# A nanobody against an actinomycete DUF3052 protein

A lone tryptophan sits among the many aspartates and glutamates of this site, which spans loop, strand and helix on a DUF3052 domain-containing protein from Actinomycetes. The binder is a nanobody. Every structure and every shift in binding described here is a computer prediction, and none has been measured.

Target sequence, possibly one domain of the protein: MSATAGQAQSERSLAERLGFKASQVVQEIGYDDDCDEELRRSIEAVIGGELVDEDYEDVVDVVVLWWRDEDGDLVDGLVEARTSLADGGHIWLLTPKVGREGHVEPSDIGESAPTAGLSQTSSMSAAQDWSGTRLVAPKVRR

Starting nanobody: QVQLVESGGGLVQAEGSLRLSCLVSGDLFDKSSLGWYRQAPGKQREFVARIFSPRFTIYADSVRGRFTISKDNSKKTLYLQMGSLQPEDTAVYYCRLGKKDSYWGQGTQVTVSS

Predicted structure:
Amino acid sequence: MSATAGQAQSERSLAERLGFKASQVVQEIGYDDDCDEELRRSIEAVIGGELVDEDYEDVVDVVVLWWRDEDGDLVDGLVEARTSLADGGHIWLLTPKVGREGHVEPSDIGESAPTAGLSQTSSMSAAQDWSGTRLVAPKVRR
Amino acid sequence: QVQLVESGGGLVQAEGSLRLSCLVSGDLFDKSSLGWYRQAPGKQREFVARIFSPRFTIYADSVRGRFTISKDNSKKTLYLQMGSLQPEDTAVYYCRLGKKDSYWGQGTQVTVSS
């Protein structure tokens, strides 16, 4: 017998596996009806607050960027995602998995991230239909 | 139930301007992205522009700098301001709400004469 997803306290939540922490300010960019609502709720539960949207203009600890191949130039999206990011912060780039509409090839992420001044530190399944790629600024002179 | 109704199309001379509107009935206007697509005769439907928020808009390369997407939440209306129109912009323009459970309008004809 398996626990119902998101119902039991016996497993780490989706957000905990992605490293979200209490009291972080997390900006969400690119939200649409194809996004994983369970992941969004998990993040809000862990950080103890709501996700802020694209219009938020103060410093954030993490940006969650939902990106599909048809959303345009990924470099432009990543540059936008960096705008309010704190020193030591990171971006979770969420892209549809292989076989889904809007799938983004890992090689395209690998080419776009350095152009936007970012390095990939990890990747993993973020949700059933979404891959996550963790990106940070490579120059740590702080 | 969600309905999308486009308007504002018509015949215009090259270098002219038009403003398209898409009235969205129902309560999904604020919960999903809105976008414009177009289909020219004999061609596949193609993406034109999408708006997630006033600060986050996406354009096809062919229209960047000439077209502006916007929305008015109080009127539940999506707009496409089209400037510097060329004959190649001739198409039926469709509005779309959402990506997974997409809703489409009936389309409005834009014809740009040379």

Numbering runs sequentially along each chain and follows no antibody scheme. Each variant is built on the current lead, initially the starting nanobody, and compared with it. Changes always refer to the binder.

## CDR2 and its neighbours

For R55G/I58T, both in CDR2, the predicted direction of binding is level. Binder R55 only grazes the target around E54 to E57, and glycine makes no lasting contact. At binder position 58, threonine keeps the isoleucine's contact with target D71 and adds a hydrogen bond to its backbone, while binder P54 comes to rest against target D53. These additions bring no net gain, and the starting design remains the lead.

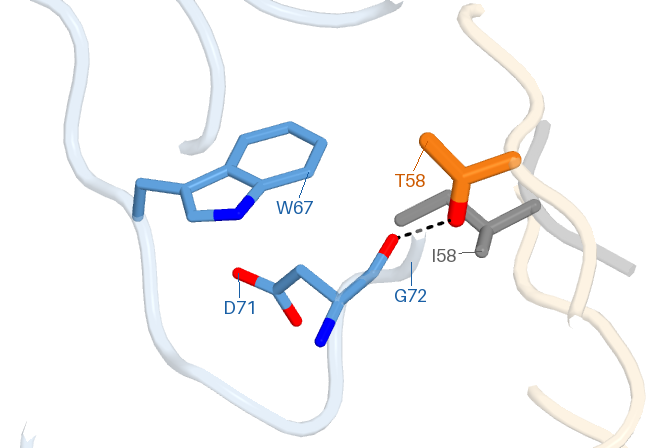
I58T beside target W67, D71 and G72, with the old side chain in gray, the new one in orange and target residues in blue. These views use one predicted model apiece and draw its polar contacts as dashes; the description keeps to bonds found in a majority of the models.

With the current lead as the baseline, R55G/K99G sharply lowers predicted affinity, and no reliable bound structure emerges. In CDR3, binder K99 lies against target D32 and D34 and forms salt bridges with E70 and D71, despite the like charge of target R68 nearby. Glycine has neither the reach nor the charge for this. Since R55G was tolerated alongside I58T, losing the lysine is the likelier cause.

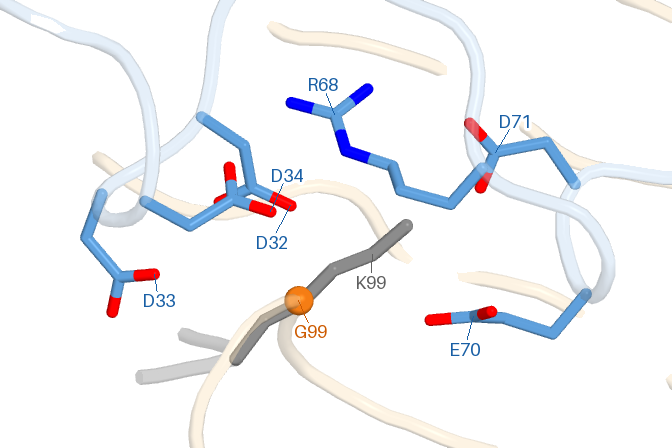
K99G among target D32, D33, D34, R68, E70 and D71.

Computed against the current lead, K31I/F52H comes out flat for binding. Binder position 31, in CDR1, only brushes target Y31 as either lysine or isoleucine. In CDR2, F52 rests on target G30 and Y31, whereas histidine rests on G30 and D32 and hydrogen-bonds to the Y31 backbone. A smaller, more polar ring seems acceptable here, but the lead is unchanged.

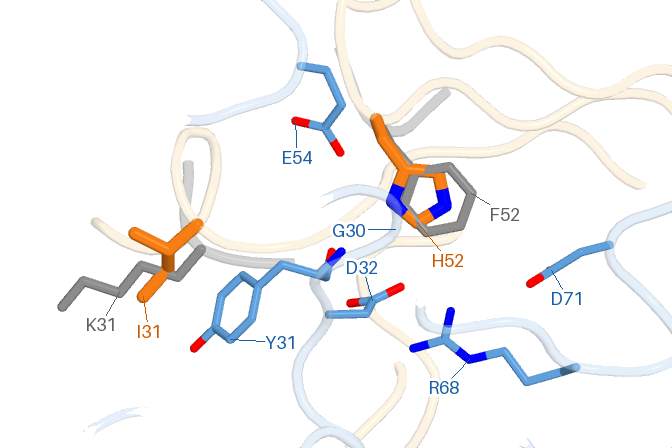
F52H and K31I, with target G30, Y31, D32 and E54.

Should R50Y/F56W be made, recognition of the target is predicted to deteriorate. Binder R50 forms a salt bridge with target D71, and F56 lies against target I29, E54 and W67. Tyrosine gives up the charge, and tryptophan needs more room than phenylalanine. Either could be responsible, and the variant has no dependable placement from which to judge.

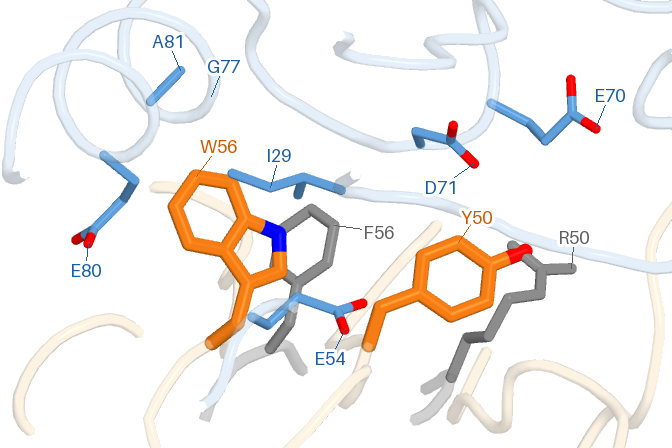
F56W and R50Y, with target I29, E54, E70, D71 and E80.

As for K31R/I58L, the binder is expected to bind about as well as before. Arginine at position 31 finds no stable partner on the target. Leucine at 58 keeps the contact with target D71 and also reaches W67. Both positions appear tolerant, and neither change is kept.

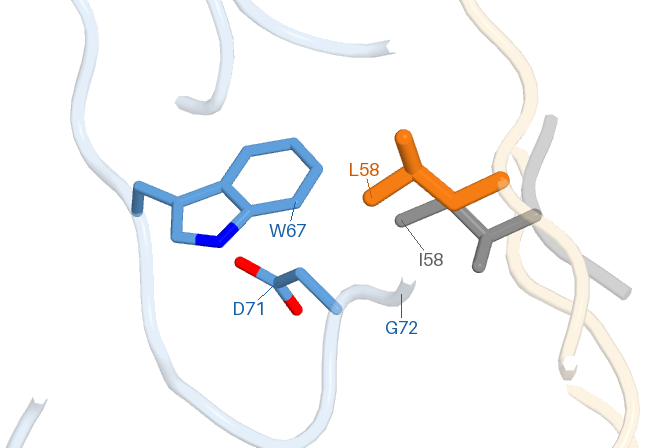
I58L beside target W67, D71 and G72.

## The target's aspartate loop and the surface beside it

For S33T/D101I, predicted binding moves strongly upward, and this variant becomes the current lead. In CDR1, threonine keeps the serine's hydrogen bonds to target D32, and with its extra methyl group it also packs against that residue. In CDR3, position 101 holds its backbone hydrogen bond to target D33 while shedding a negative charge, which plausibly eases repulsion from the run of aspartates. The two effects cannot be separated.

The wider interface shifts too. Binder R50 gains a hydrogen bond to the backbone of target E70 and packs against D71, and F52 reaches target I29. Binder F56 leaves target E54, and K99 loses its backbone hydrogen bond to target D33.

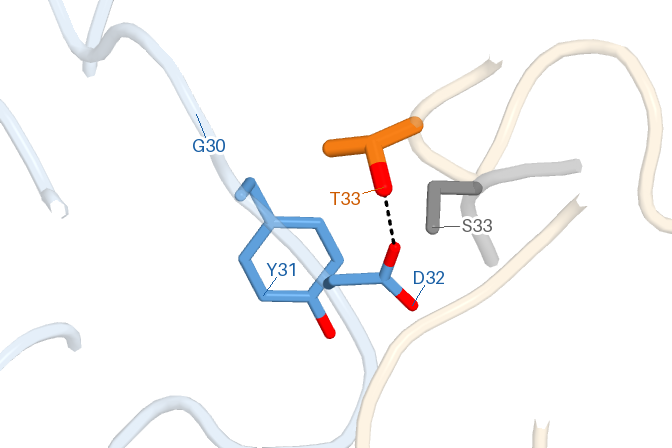
S33T beside target G30, Y31 and D32.

Relative to this new baseline, R50Y/F52Y greatly lowers predicted affinity. Tyrosine at 50 still touches target D71 but loses the arginine's salt bridge and its hydrogen bonds to the E70 and D71 backbone. Tyrosine at 52 keeps target G30 but trades I29 and W67 for E54. Binder K99 also loses its salt bridge to target E70, and binder D61 comes near the like-charged target D76. Both charge pairing and nonpolar contact appear to suffer.

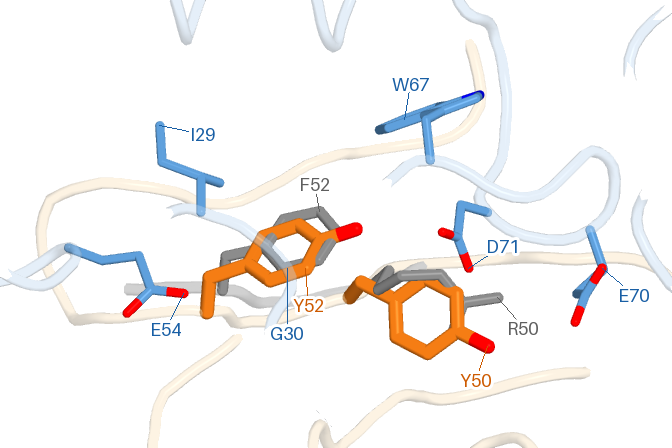
F52Y and R50Y, with target I29, G30, E54, W67, E70 and D71.

The computed outcome of S53R/G98P is strongly negative for binding, with no trustworthy complex. Binder S53 sits against target E54 and hydrogen-bonds to its backbone, while G98 in CDR3 just skims target D32. Arginine may be too long for the serine's place despite its complementary charge, or proline may deny CDR3 a shape that glycine allows.

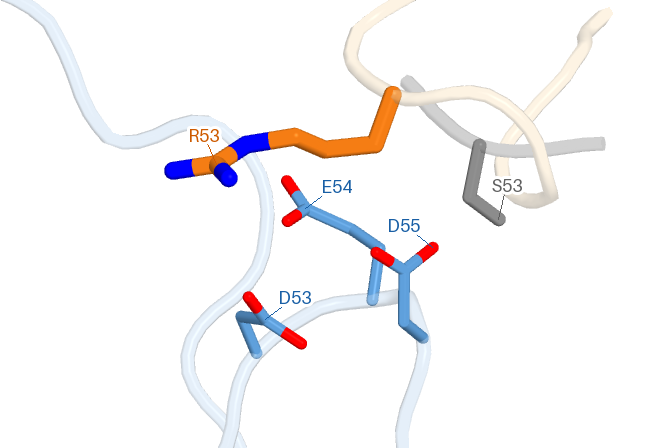
S53R beside target D53, E54 and D55.

If S32D/I101H is made, recognition is expected to deteriorate severely, and the binder finds no convincing placement. Binder S32 lies at the edge of contact with target D32, so an aspartate there would probably face its own charge. Histidine could in principle keep the backbone hydrogen bond from I101 to target D33, though it is more polar than isoleucine. Repulsion is a reasonable but unisolated explanation.

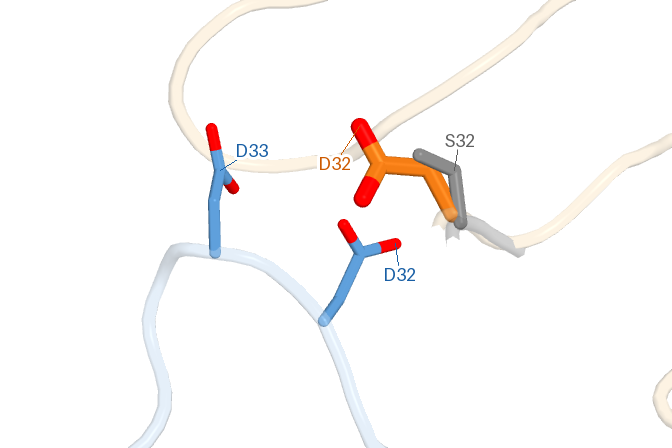
S32D on the binder, facing target D32 and D33.

With T33S/K100R, the binder ends up binding much worse in the prediction. Serine keeps the hydrogen bonds to target D32 but loses the threonine's packing. Arginine at 100 keeps the lysine's contacts with target D33 and D34, and adds packing and a hydrogen bond to the backbone at D33. The visible loss points toward the threonine's methyl group, although the arginine may carry a cost of its own.

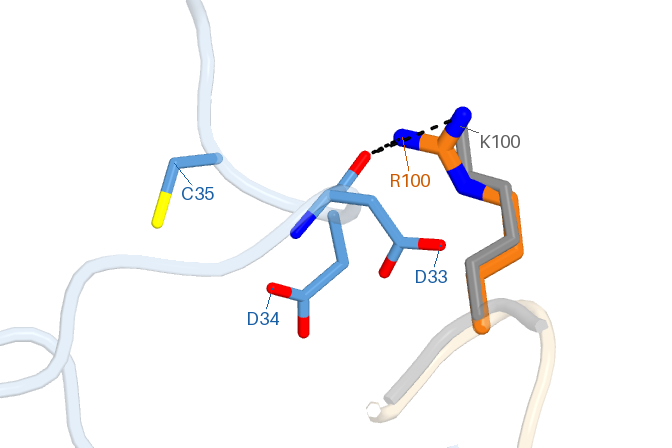
K100R beside target D33, D34 and C35.

## The rim and the centre of the CDR2 face

The predicted direction for S32A/R55G is steeply downward. Alanine, like serine, scarcely meets target D32. Binder R55 has only glancing contact with target Y56, E57, E80 and T83, and glycine with E80 alone. These contacts do not explain so large a drop, particularly as R55G was tolerated alongside I58T in the starting design.

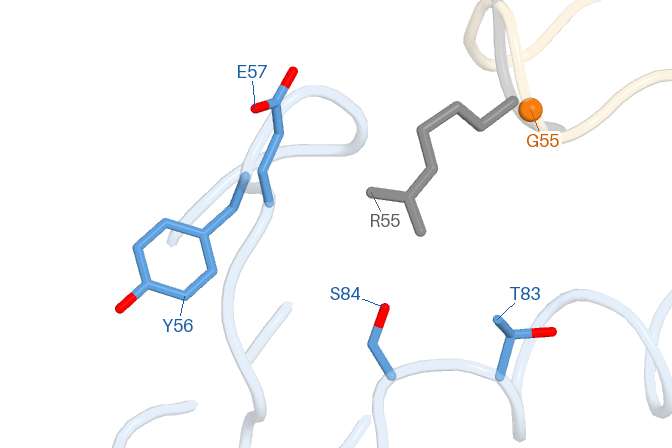
R55G near target Y56, E57, T83 and S84.

Against the current lead, R50K/I101R cuts predicted affinity heavily. Lysine keeps the salt bridge to target D71 but lacks the arginine's hydrogen bonds to the E70 and D71 backbone. Position 101 keeps its backbone bond to target D33. Binder T33 loses its packing on target D32, while binder F52 and R55 pick up target E54 and S84 respectively. Charge alone may be insufficient at 50, where arginine's branched tip can donate hydrogen bonds in several directions, but I101R may share the blame.

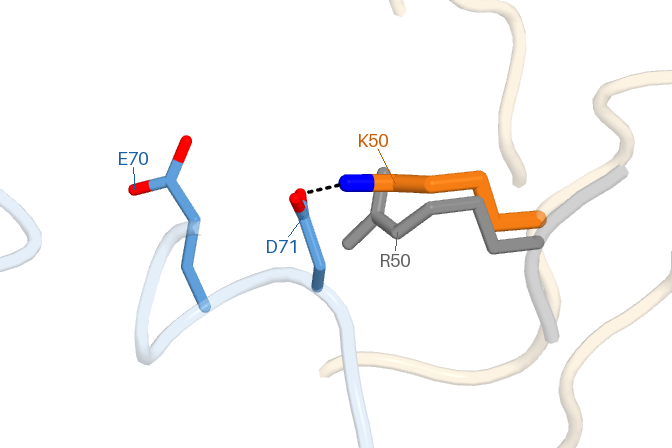
R50K beside target E70 and D71.

F56D/G98V computes as strongly negative for binding and yields no credible complex. In the lead, binder F56 covers target I29 and the helix residues G77, E80 and A81. Aspartate would put a charge on this largely nonpolar patch, next to a glutamate. Valine also adds branched bulk where binder G98 passes close to target D32, so either change could be disruptive.

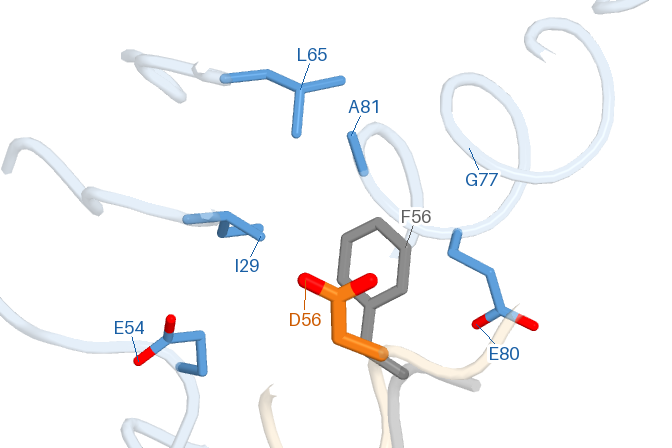
F56D laid onto the earlier design's pose, with target I29, L65, G77, E80 and A81.

Making R55N/F56I is predicted to weaken recognition. Asparagine at 55 stays marginal, near target E57 and E80. Isoleucine at 56 keeps target I29 and E80 but loses G77 and A81, and binder F52 gains contact with target E54. A flat ring probably covers the helix surface better than a shorter, branched side chain.

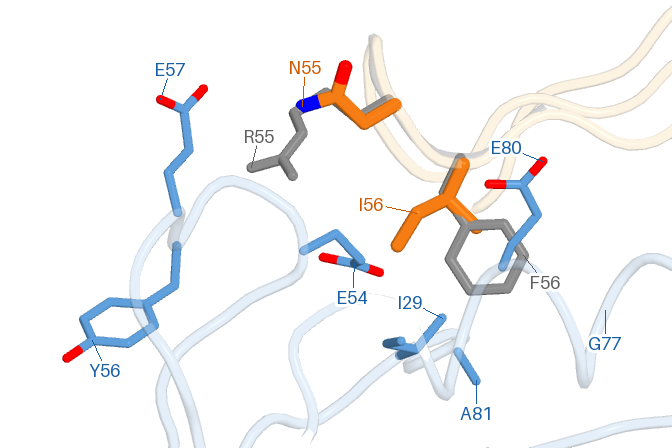
F56I and R55N, with target I29, E57, G77, E80 and A81.

As for S53A/R55G, the modelled binder fares much worse and has no reliable position on the target. Alanine removes the hydroxyl from binder S53, the residue that hydrogen-bonds to the backbone of target E54. Losing that bond may matter, but R55G also appeared in a large drop on this lead, so the cause stays open.

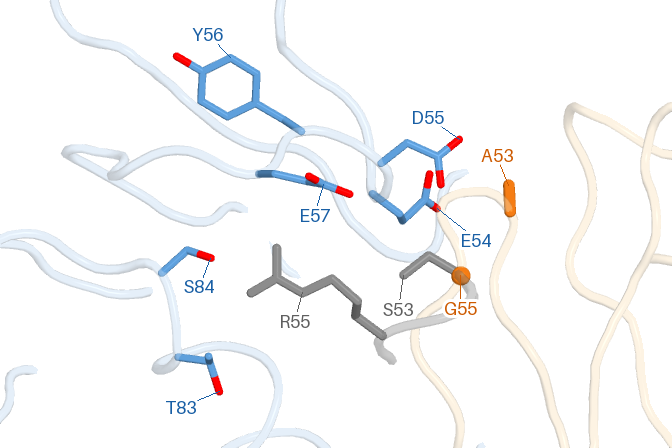
R55G and S53A laid onto the earlier design's pose, with target E54, D55, Y56 and E57.

## CDR3 and CDR1 along the aspartate loop

For K100R/I101G, predicted binding heads sharply downward, without a dependable bound structure. In the lead, binder K100 and I101 both use their backbones to hydrogen-bond with target D33, and K100 rests on D34. Glycine could make the same bond, but its flexibility may leave the loop less well ordered. K100R still gave a bound structure when paired with T33S, which casts some suspicion on the glycine.

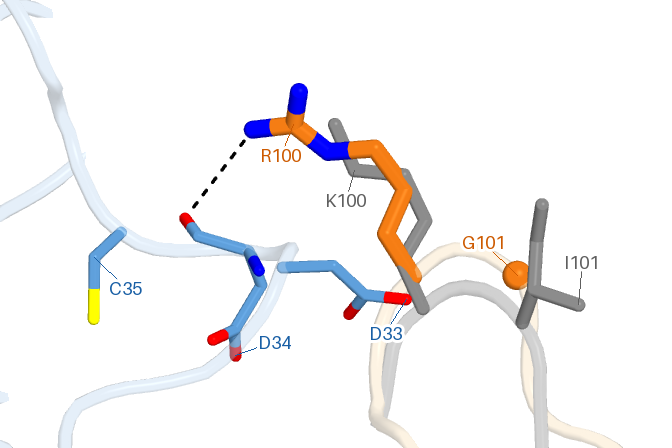
K100R and I101G beside target D33, D34 and C35.

Taking the current lead as baseline, K100G/I101G greatly lowers predicted affinity, again with no clear placement. Adjacent glycines remove the lysine's charge and its contact with target D34, and probably loosen the stretch of backbone that meets target D33. Backbone contacts may still depend on side chains to hold them in position.

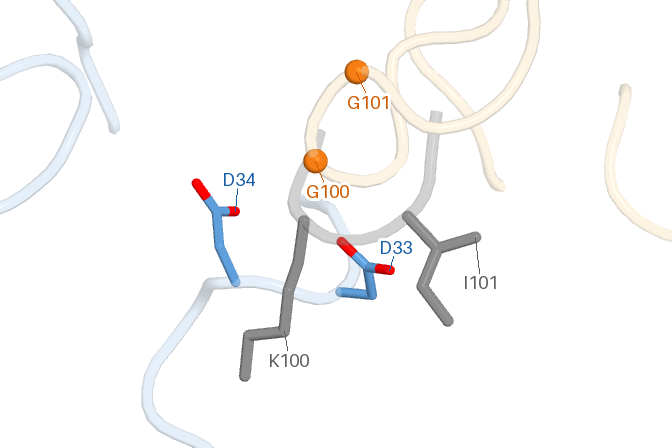
K100G and I101G laid onto the earlier design's pose, with target D33 and D34.

Computed against the current lead, S32R/R55H is positive for binding and takes over as the lead. Where binder S32 hardly reached target D32, arginine lies against both D32 and D33 and forms salt bridges with them. Histidine at 55 stays peripheral, just brushing target E80. The new charge pairing is the natural explanation, although neither change is tested alone.

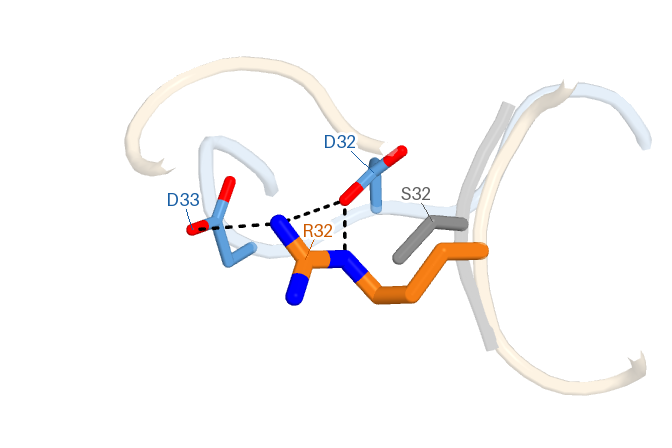
S32R on the binder, beside target D32 and D33.

## The whole interface

The best design overall carries S32R/S33T/R55H/D101I. It is predicted to bind far better than the starting nanobody, and its interface is modelled with confidence.

Its sequence: QVQLVESGGGLVQAEGSLRLSCLVSGDLFDKRTLGWYRQAPGKQREFVARIFSPHFTIYADSVRGRFTISKDNSKKTLYLQMGSLQPEDTAVYYCRLGKKISYWGQGTQVTVSS

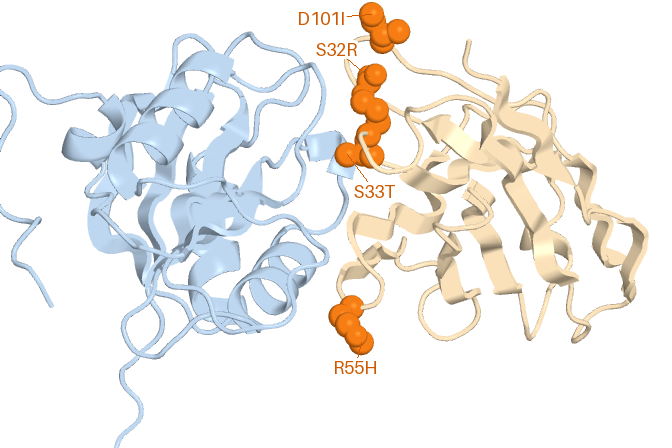
The whole final complex, with the target in pale blue, the binder in pale orange and the side chains that differ from the start as orange spheres.

## What this target wants

The predictions favor positive charge placed precisely against the target's acidic groups. Binder R32 pairs with target D32 and D33, R50 with D71, and K99 with E70 and D71. Binder R96 and framework R64 add salt bridges to target E70 and D76, though neither is varied here. Along the aspartate loop, the favored arrangement has threonine at binder position 33 for hydrogen bonding and packing, with K100 and I101 presenting their backbones to target D33.

In CDR2, the predictions favor rings of moderate size. Binder F52 covers target I29, G30 and W67, and F56 covers I29, G77, E80 and A81, with a small hydroxyl-bearing S53 against target E54. Binder positions 31 and 58 look tolerant, at least in the starting design. Position 55 makes little contact, but its mixed outcomes argue against treating it as free.

The predictions disfavor acidic residues at binder positions 32, 56 and 101, glycine at 99 to 101, and replacing R50 or G98. Extra positive charge is no guarantee, since variants with arginine at 53 or 101 fare badly. Because every variant pairs two changes, these preferences for single positions remain inferences.